Side-chain swaps in a minibinder against a Haloplanus salinus DUF7344 protein

The starting design was an 86-residue minibinder whose three helices sat against a largely helical surface of the DUF7344 domain-containing protein from Haloplanus salinus. All structures and binding outcomes described here were predicted by computation, and none was measured.

Target sequence: MDPHSSDVDTEAFDVQSHHIDTVFDLLRDRRRRYVLYALDDADGSVVPLEDVVEAVLTYEASVGETGERPPGQVVRTNLVHAHLPRLSSAGVIERNARTGEIRVDAHPLLDEWLGRVRSLEHE

Starting binder sequence: DEDDEDDEEDIDELIQRAILLEILLDMLKKGKNYSMILRLLKAFGIDVEPPPSESAENRRRLEKIIERKISKVKRKIRRKRAKRAQ

Backbone model:
Amino acid sequence: MDPHSSDVDTEAFDVQSHHIDTVFDLLRDRRRRYVLYALDDADGSVVPLEDVVEAVLTYEASVGETGERPPGQVVRTNLVHAHLPRLSSAGVIERNARTGEIRVDAHPLLDEWLGRVRSLEHE
Amino acid sequence: DEDDEDDEEDIDELIQRAILLEILLDMLKKGKNYSMILRLLKAFGIDVEPPPSESAENRRRLEKIIERKISKVKRKIRRKRAKRAQ
Repeated sequence: MDPHSSDVDTEAFDVQSHHIDTVFDLLRDRRRRYVLYALDDADGSVVPLEDVVEAVLTYEASVGETGERPPGQVVRTNLVHAHLPRLSSAGVIERNARTGEIRVDAHPLLDEWLGRVRSLEHE
Repeated sequence: DEDDEDDEEDIDELIQRAILLEILLDMLKKGKNYSMILRLLKAFGIDVEPPPSESAENRRRLEKIIERKISKVKRKIRRKRAKRAQ
């Protein structure tokens, strides 16, 4: 690394590196990708949890060999306890526990990669 | 018998590897910091022998290495999907 970086440039490098690690971590899990696709497909930045669960069930049925939908309550529990908390801690969403609504926050690097990853996954 | 060693690789793991490789390739093409890219390769356990120092030639060499890896991973994904559809 060149030593000519200013403090601002060094700080930008560290932040960029952590954002890349975060983006990959968010994209590595298949069900979490389906959550992200569902949020990206929604018409607004506030999405009911039930809509996300339904979309994930649909995605998982389409890739399964049987065509059967997974048990909806099992998927909902998994989203609520594993994937939504991780997305929230990464700053991608905010959950309203009272209403069950999910607010989608802009994440420019993740947003850039989501479309590319969706294309890769359909091959 | 259709069993081989590749049956142990999970399609999700192959997709995960392809995603990471695509991100790293994009960083290379955008001129991002070379040492950061090498650290990410090591941190995520990508089996690559990258040229150790930055130069324009070494960036192109690493790009080609990563492009080959991506092509191989995508072929494995297609073959596993074809086997499961049988």

Binder helix 1 laid Ile19 and Leu20 against target Phe24, and Glu22, Ile23 and Asp26 against target Trp113. Helix 2 met target Phe13, Ser17, Asp21 and Phe24, while helix 3 reached the target's C-terminal end around Leu120. Each candidate was compared with the parent sequence, meaning the best design up to that point. Swaps always refer to the binder.

(1) E22M+I77L was predicted to be strongly advantageous. Binder Met22 lay against target Trp113 as the glutamate had, plausibly suiting the indole ring better than a carboxylate did. In helix 3, Leu77 grazed target Leu120, whose backbone gained a hydrogen bond from binder Arg81. Neither swap was tested alone, and both entered the parent sequence.

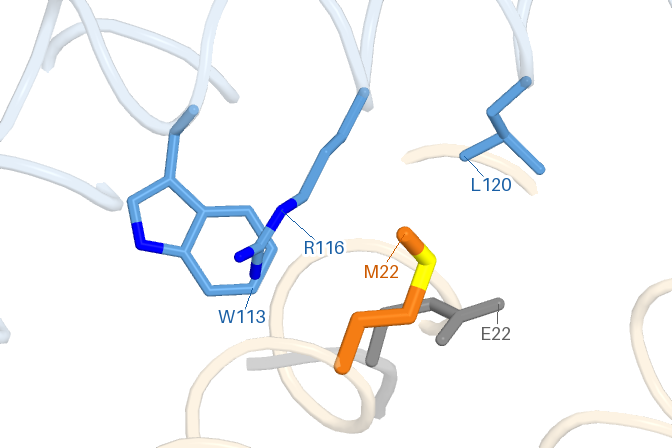
The E22M swap, with the old side chain in gray, the new one in orange, and target Trp113, Arg116 and Leu120 in blue. The close-ups each come from a single predicted structure, whose polar contacts are dashed; the discussion ignores those that don't recur across predictions.

(2) R39Q+R78K was predicted to be tolerated, with no real change. In binder helix 2, Gln39 rested on target Phe13 as arginine had, and in helix 3, Lys78 gave up only a marginal contact with target Glu123. Neither arginine appeared essential in this setting, and the parent sequence was kept.

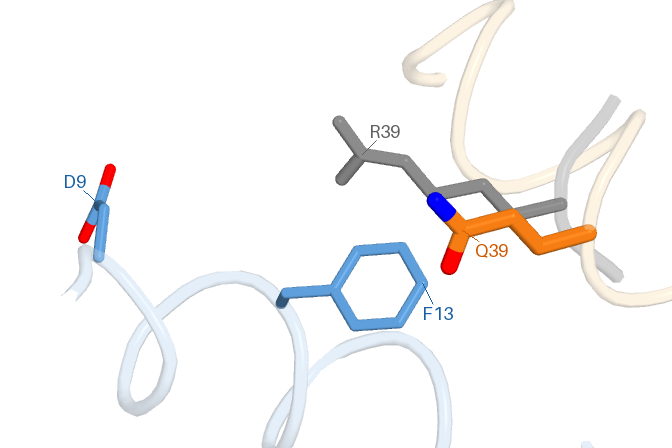
R39Q beside target Asp9 and Phe13.

(3) The prediction for Q16L+N33R was severely damaging, and the pair was dropped. Binder Leu16 kept the glutamine's contact with target Arg28 and added Phe24, while Arg33 in the binder loop lost a faint contact with target Gln16. Binder Ile23 also came away from target Ile20, so the added hydrophobic contact may have come at the expense of packing further along helix 1.

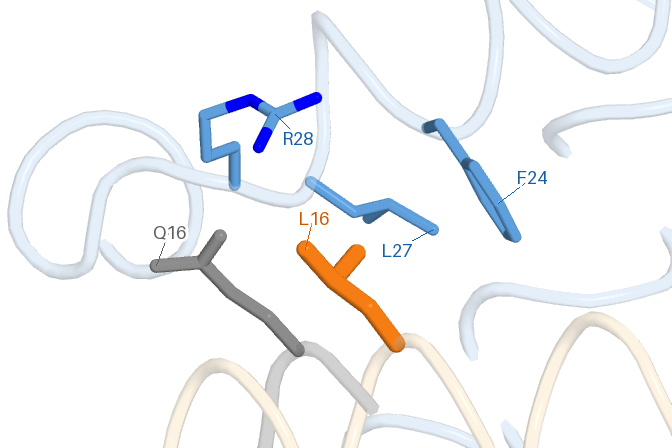
Q16L with target Phe24, Leu27 and Arg28.

(4) R39I+R78H was computed to be tolerated but brought no gain, leaving the parent sequence unchanged. Binder Ile39 still lay against target Phe13, and His78 had no lasting contact. That target ring seemed to accept charged, polar and aliphatic neighbours alike.

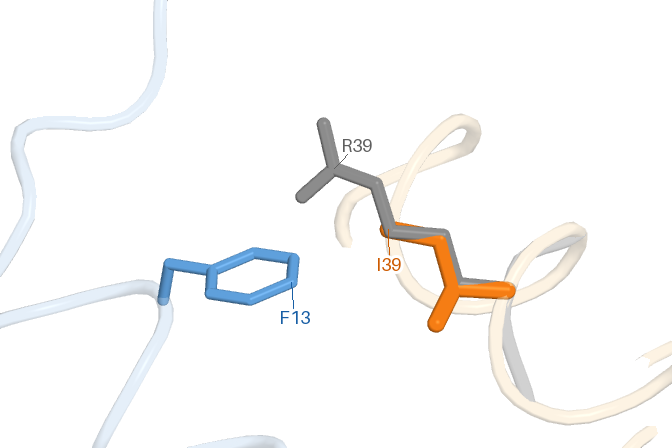
R39I near target Phe13, with the old binder superimposed on the new pose.

(5) D26T+F44L was predicted to be damaging and was not retained. Binder Thr26 stayed on target Trp113 and removed a like-charge pairing with Glu112, but forfeited the salt bridge to target Arg116. Binder Leu44 no longer reached target Phe24. The loss of aromatic packing, of the ion pair, or of both could have been responsible.

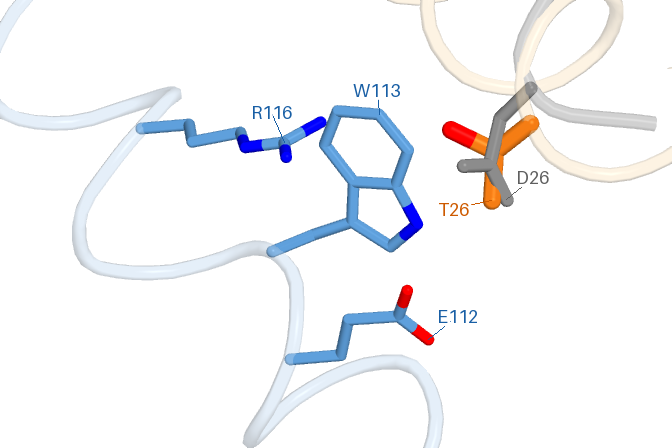
D26T among target Glu112, Trp113 and Arg116.

(6) I23M+L40F emerged as advantageous in the prediction. Binder Met23 kept the isoleucine's contacts with target Ile20, Phe24 and Trp113 and extended to Val23, suggesting that a longer, unbranched chain fitted this hydrophobic patch more fully. Binder position 40 exchanged target Phe13 for Ile20, and binder Gln16 gained a hydrogen bond to the backbone of target Arg28. Both swaps were carried forward, their separate contributions unknown.

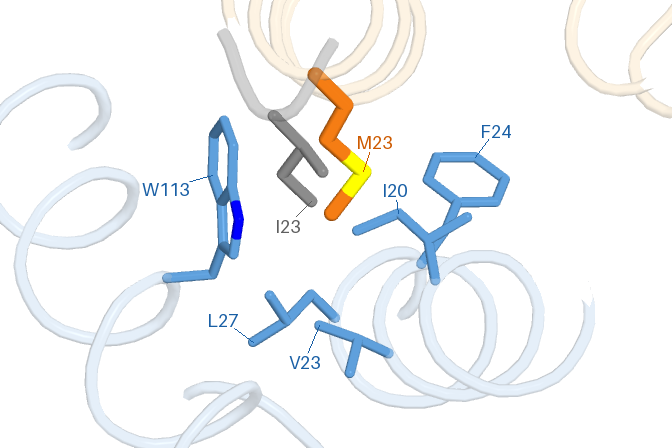
I23M with target Ile20, Val23, Phe24, Leu27 and Trp113.

(7) P51F+R81K was predicted to be tolerated, on a level with the parent sequence, which stayed in place. Binder loop position 51 had no stable target contact as either residue. Binder Lys81 reproduced the arginine's hydrogen bonds to the backbone of target Leu120, Glu121 and Glu123, as might be expected of another long, cationic donor.

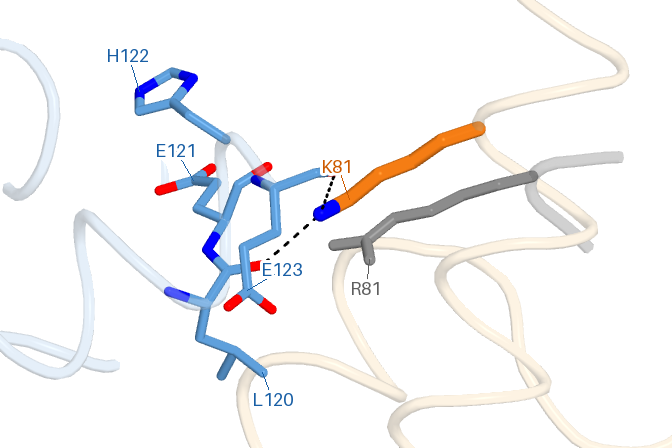
R81K alongside target Leu120, Glu121, His122 and Glu123.

(8) For M36E+F44W, the predicted effect was highly advantageous. Whereas binder Met36 had touched target Gln16, Glu36 hydrogen-bonded to target Ser17, despite the nearby negative charge of Asp14. The larger ring of binder Trp44 covered target Asp21 as well as Phe24, and binder Arg39 formed a salt bridge with that aspartate. Broader packing and new polar bonds may both have secured helix 2, and the two swaps joined the parent sequence.

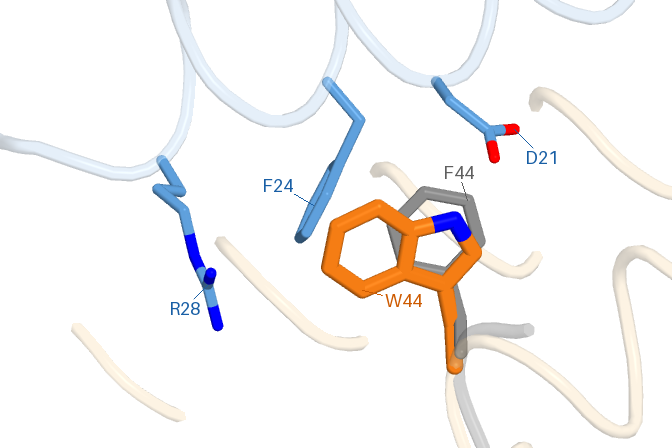
F44W with target Asp21, Phe24 and Arg28.

(9) L21Y+D26S was modelled as tolerated, without benefit, and was not adopted. Binder position 21 stayed off the interface. Binder Ser26 remained against target Trp113 but shed both the attraction to Arg116 and the repulsion from Glu112, which may have offset each other. The salt bridge thus looked dispensable, making F44L the likelier liability in candidate 5.

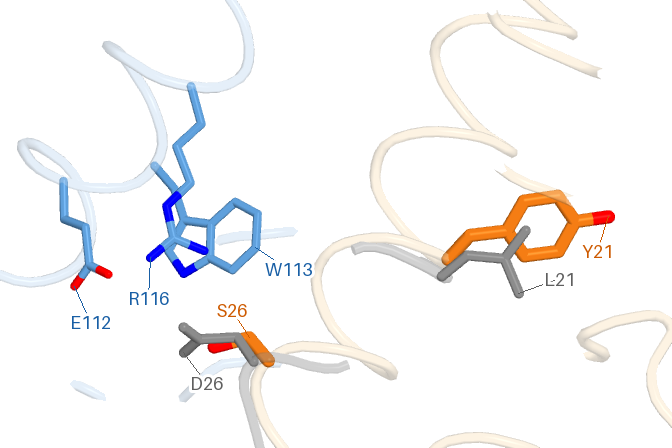
L21Y+D26S, shown with target Glu112, Trp113 and Arg116.

(10) M27A+R81K was predicted to be damaging, so the parent sequence stood. Binder Lys81 kept the backbone hydrogen bonds and had been tolerated earlier, which cast suspicion on Ala27. Yet binder Met27 had made no persistent target contact, whereas alanine brushed target Ile20. The effect may have been indirect, since binder Asp12 lost its salt bridge to target Arg30 and binder Gln16 its hydrogen bond to target Arg28.

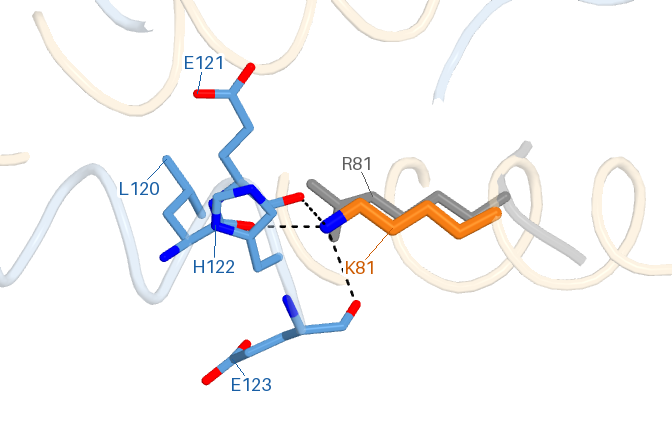
R81K and the target stretch from Leu120 to Glu123.

(11) With A43K+R81K, the prediction was again that the swaps were tolerated, with little change, and neither was kept. Binder Lys43 reached target Asp21, which alanine had not, but formed no salt bridge. Binder Lys81 still bonded to the backbone of target Leu120 and Glu121, further implicating M27A in the previous candidate.

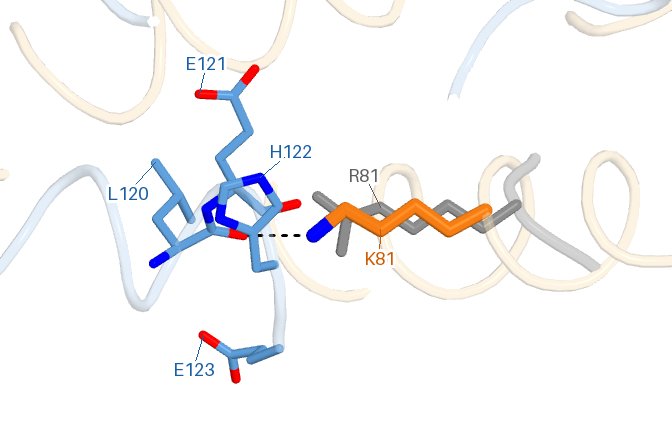
Target Leu120, Glu121, His122 and Glu123 around the R81K swap.

(12) M23V+R39Y was predicted to be severely damaging and was discarded. The short, branched valine at binder position 23 still touched target Ile20 and Trp113 but fell short of target Val23 and Phe24. Binder Tyr39 lost the salt bridge to target Asp21, and binder Phe40 shifted off target Ile20. Poorer hydrophobic filling and the missing ion pair were both plausible causes.

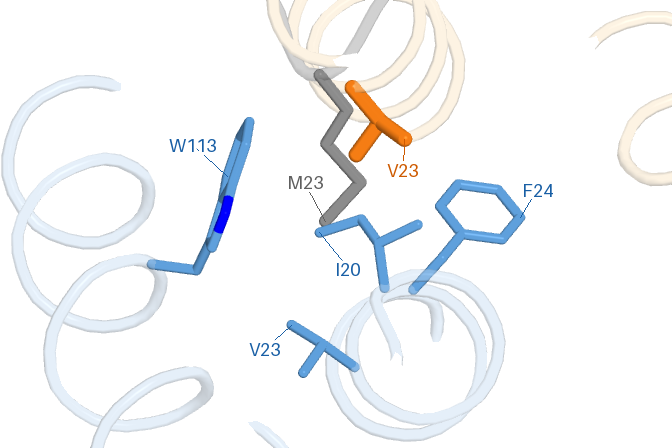
M23V with target Ile20, Val23, Phe24 and Trp113.

(13) L20Y+D26W had a strongly damaging predicted effect. Binder Tyr20 lost the leucine's contact with target Phe24, while Trp26 gave up the salt bridge to target Arg116 and spread across Ile20, Phe24 and Trp113. Binder Ile19 left target Phe24 and binder Met23 left target Ile20, suggesting that the added bulk disrupted existing packing. The parent sequence was retained.

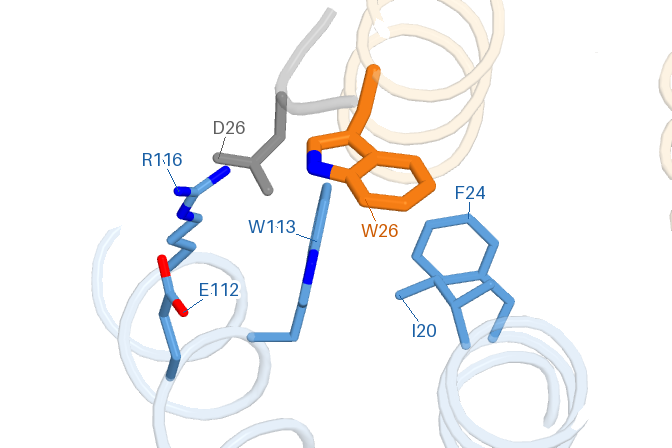
D26W amid target Ile20, Phe24, Glu112, Trp113 and Arg116.

(14) W44K+R81N was computed to be damaging and was set aside. Binder Lys44 paired with target Asp21 but lost the packing on Phe24, and binder Arg39 lost its own bridge to that aspartate, so one ion pair merely replaced another. The shorter binder Asn81 only skimmed target Glu121, without the arginine's backbone hydrogen bonds. Either swap could have contributed.

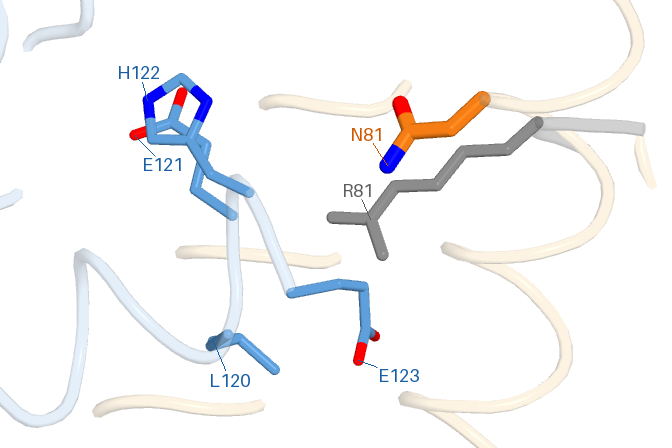
R81N near target Leu120 through Glu123.

(15) K74E+R81Q was predicted to be tolerated, roughly matching the parent sequence without replacing it. Binder Glu74 touched target Leu120 more lightly than lysine had, and Gln81 bonded to the backbone of target Glu121 but no longer to that of Leu120. Positive charge therefore seemed unnecessary at these helix 3 positions.

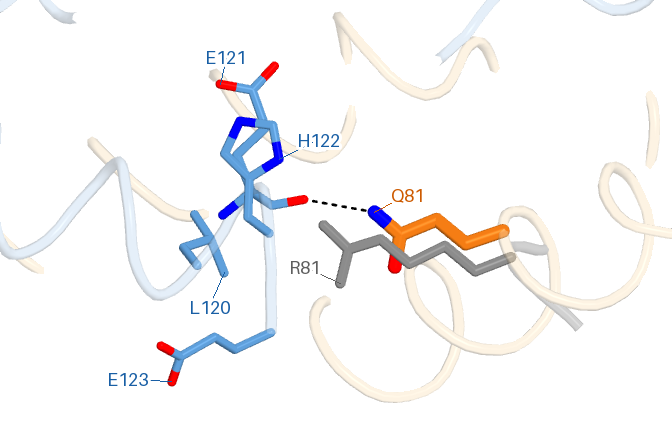
R81Q with target Leu120, Glu121, His122 and Glu123.

(16) K32H+R81Y came out as damaging in the prediction and was not carried forward. In the binder loop, His32 replaced the lysine's hydrogen bond to target Gln16 with glancing contacts on that residue and Phe13. Binder Tyr81 lay against target Glu121 without bonding to the backbone, and the bridge from binder Arg39 to target Asp21 disappeared. These polar losses probably outweighed the packing gained elsewhere.

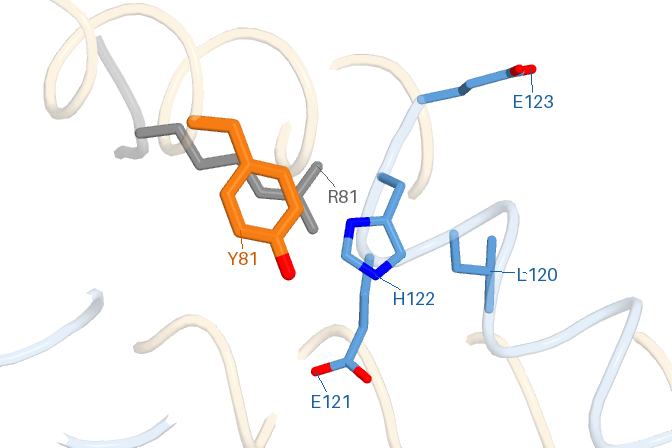
R81Y beside target residues Leu120 to Glu123.

(17) L20I+M23K was predicted to be heavily damaging and was rejected. Binder Ile20 made only slight contact with target Phe24, on which leucine had rested. Binder Lys23 lost target Val23 and placed a charged side chain among target Ile20, Phe24 and Trp113, where shedding water would probably be costly. Binder Asp26 also lost its bridge to target Arg116. The two swaps were not tested separately.

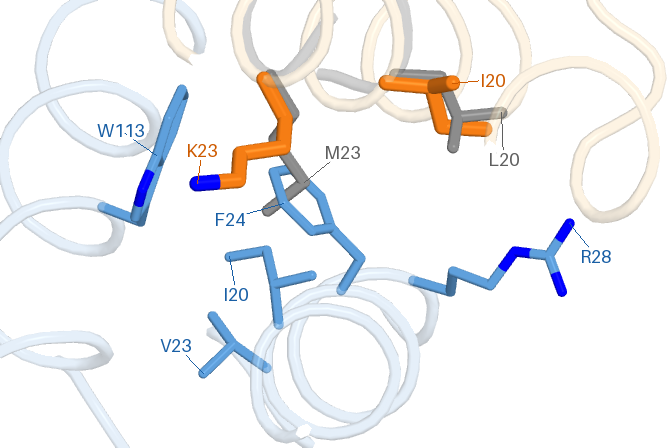
L20I+M23K with target Ile20, Val23, Phe24, Arg28 and Trp113.

The best design overall was candidate 8, which carried E22M+I23M+M36E+L40F+F44W+I77L. It was predicted to be far better than the starting design, and its interface was modelled with confidence.

Final binder sequence: DEDDEDDEEDIDELIQRAILLMMLLDMLKKGKNYSEILRFLKAWGIDVEPPPSESAENRRRLEKIIERKISKVKRKLRRKRAKRAQ

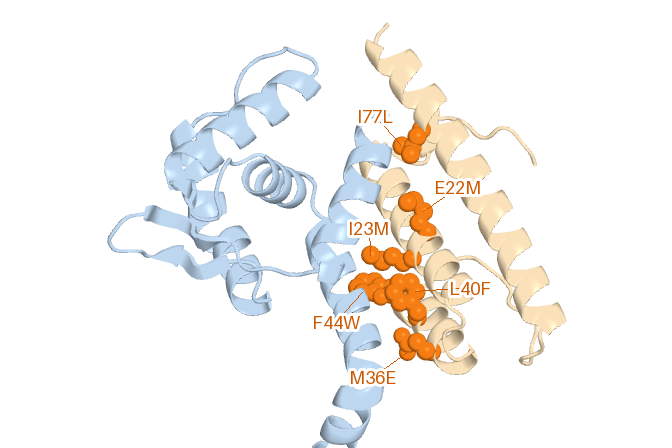
The whole final complex, with the target in pale blue, the binder in pale orange and the side chains that differ from the start as orange spheres.

Taken together, the predictions favored a binder that covered the hydrophobic patch formed by target Ile20, Val23, Phe24 and Trp113. Binder helix 1 did so with Ile19, Leu20 and flexible methionines at 22 and 23, and helix 2 with the aromatic rings of Phe40 and Trp44. Around this patch, the favored design paired binder Asp12 with target Arg30 and Arg33, binder Gln16 with the backbone of target Arg28, binder Lys32 with target Gln16, binder Glu36 with target Ser17, and binder Arg39 with target Asp21. Binder position 26 accepted a small polar residue, aspartate or serine, and position 81 accepted a donor long enough to reach the target's C-terminal backbone, whether arginine, lysine or glutamine.

Because swaps came in pairs, the individual liabilities remained inferences. The predictions disfavored binders with valine or lysine at 23, leucine or lysine in place of the ring at 44, bulky aromatics at 20 and 26 together, or alanine at 27, as well as those that traded the polar side chains at 16 or 81 for leucine or tyrosine, respectively.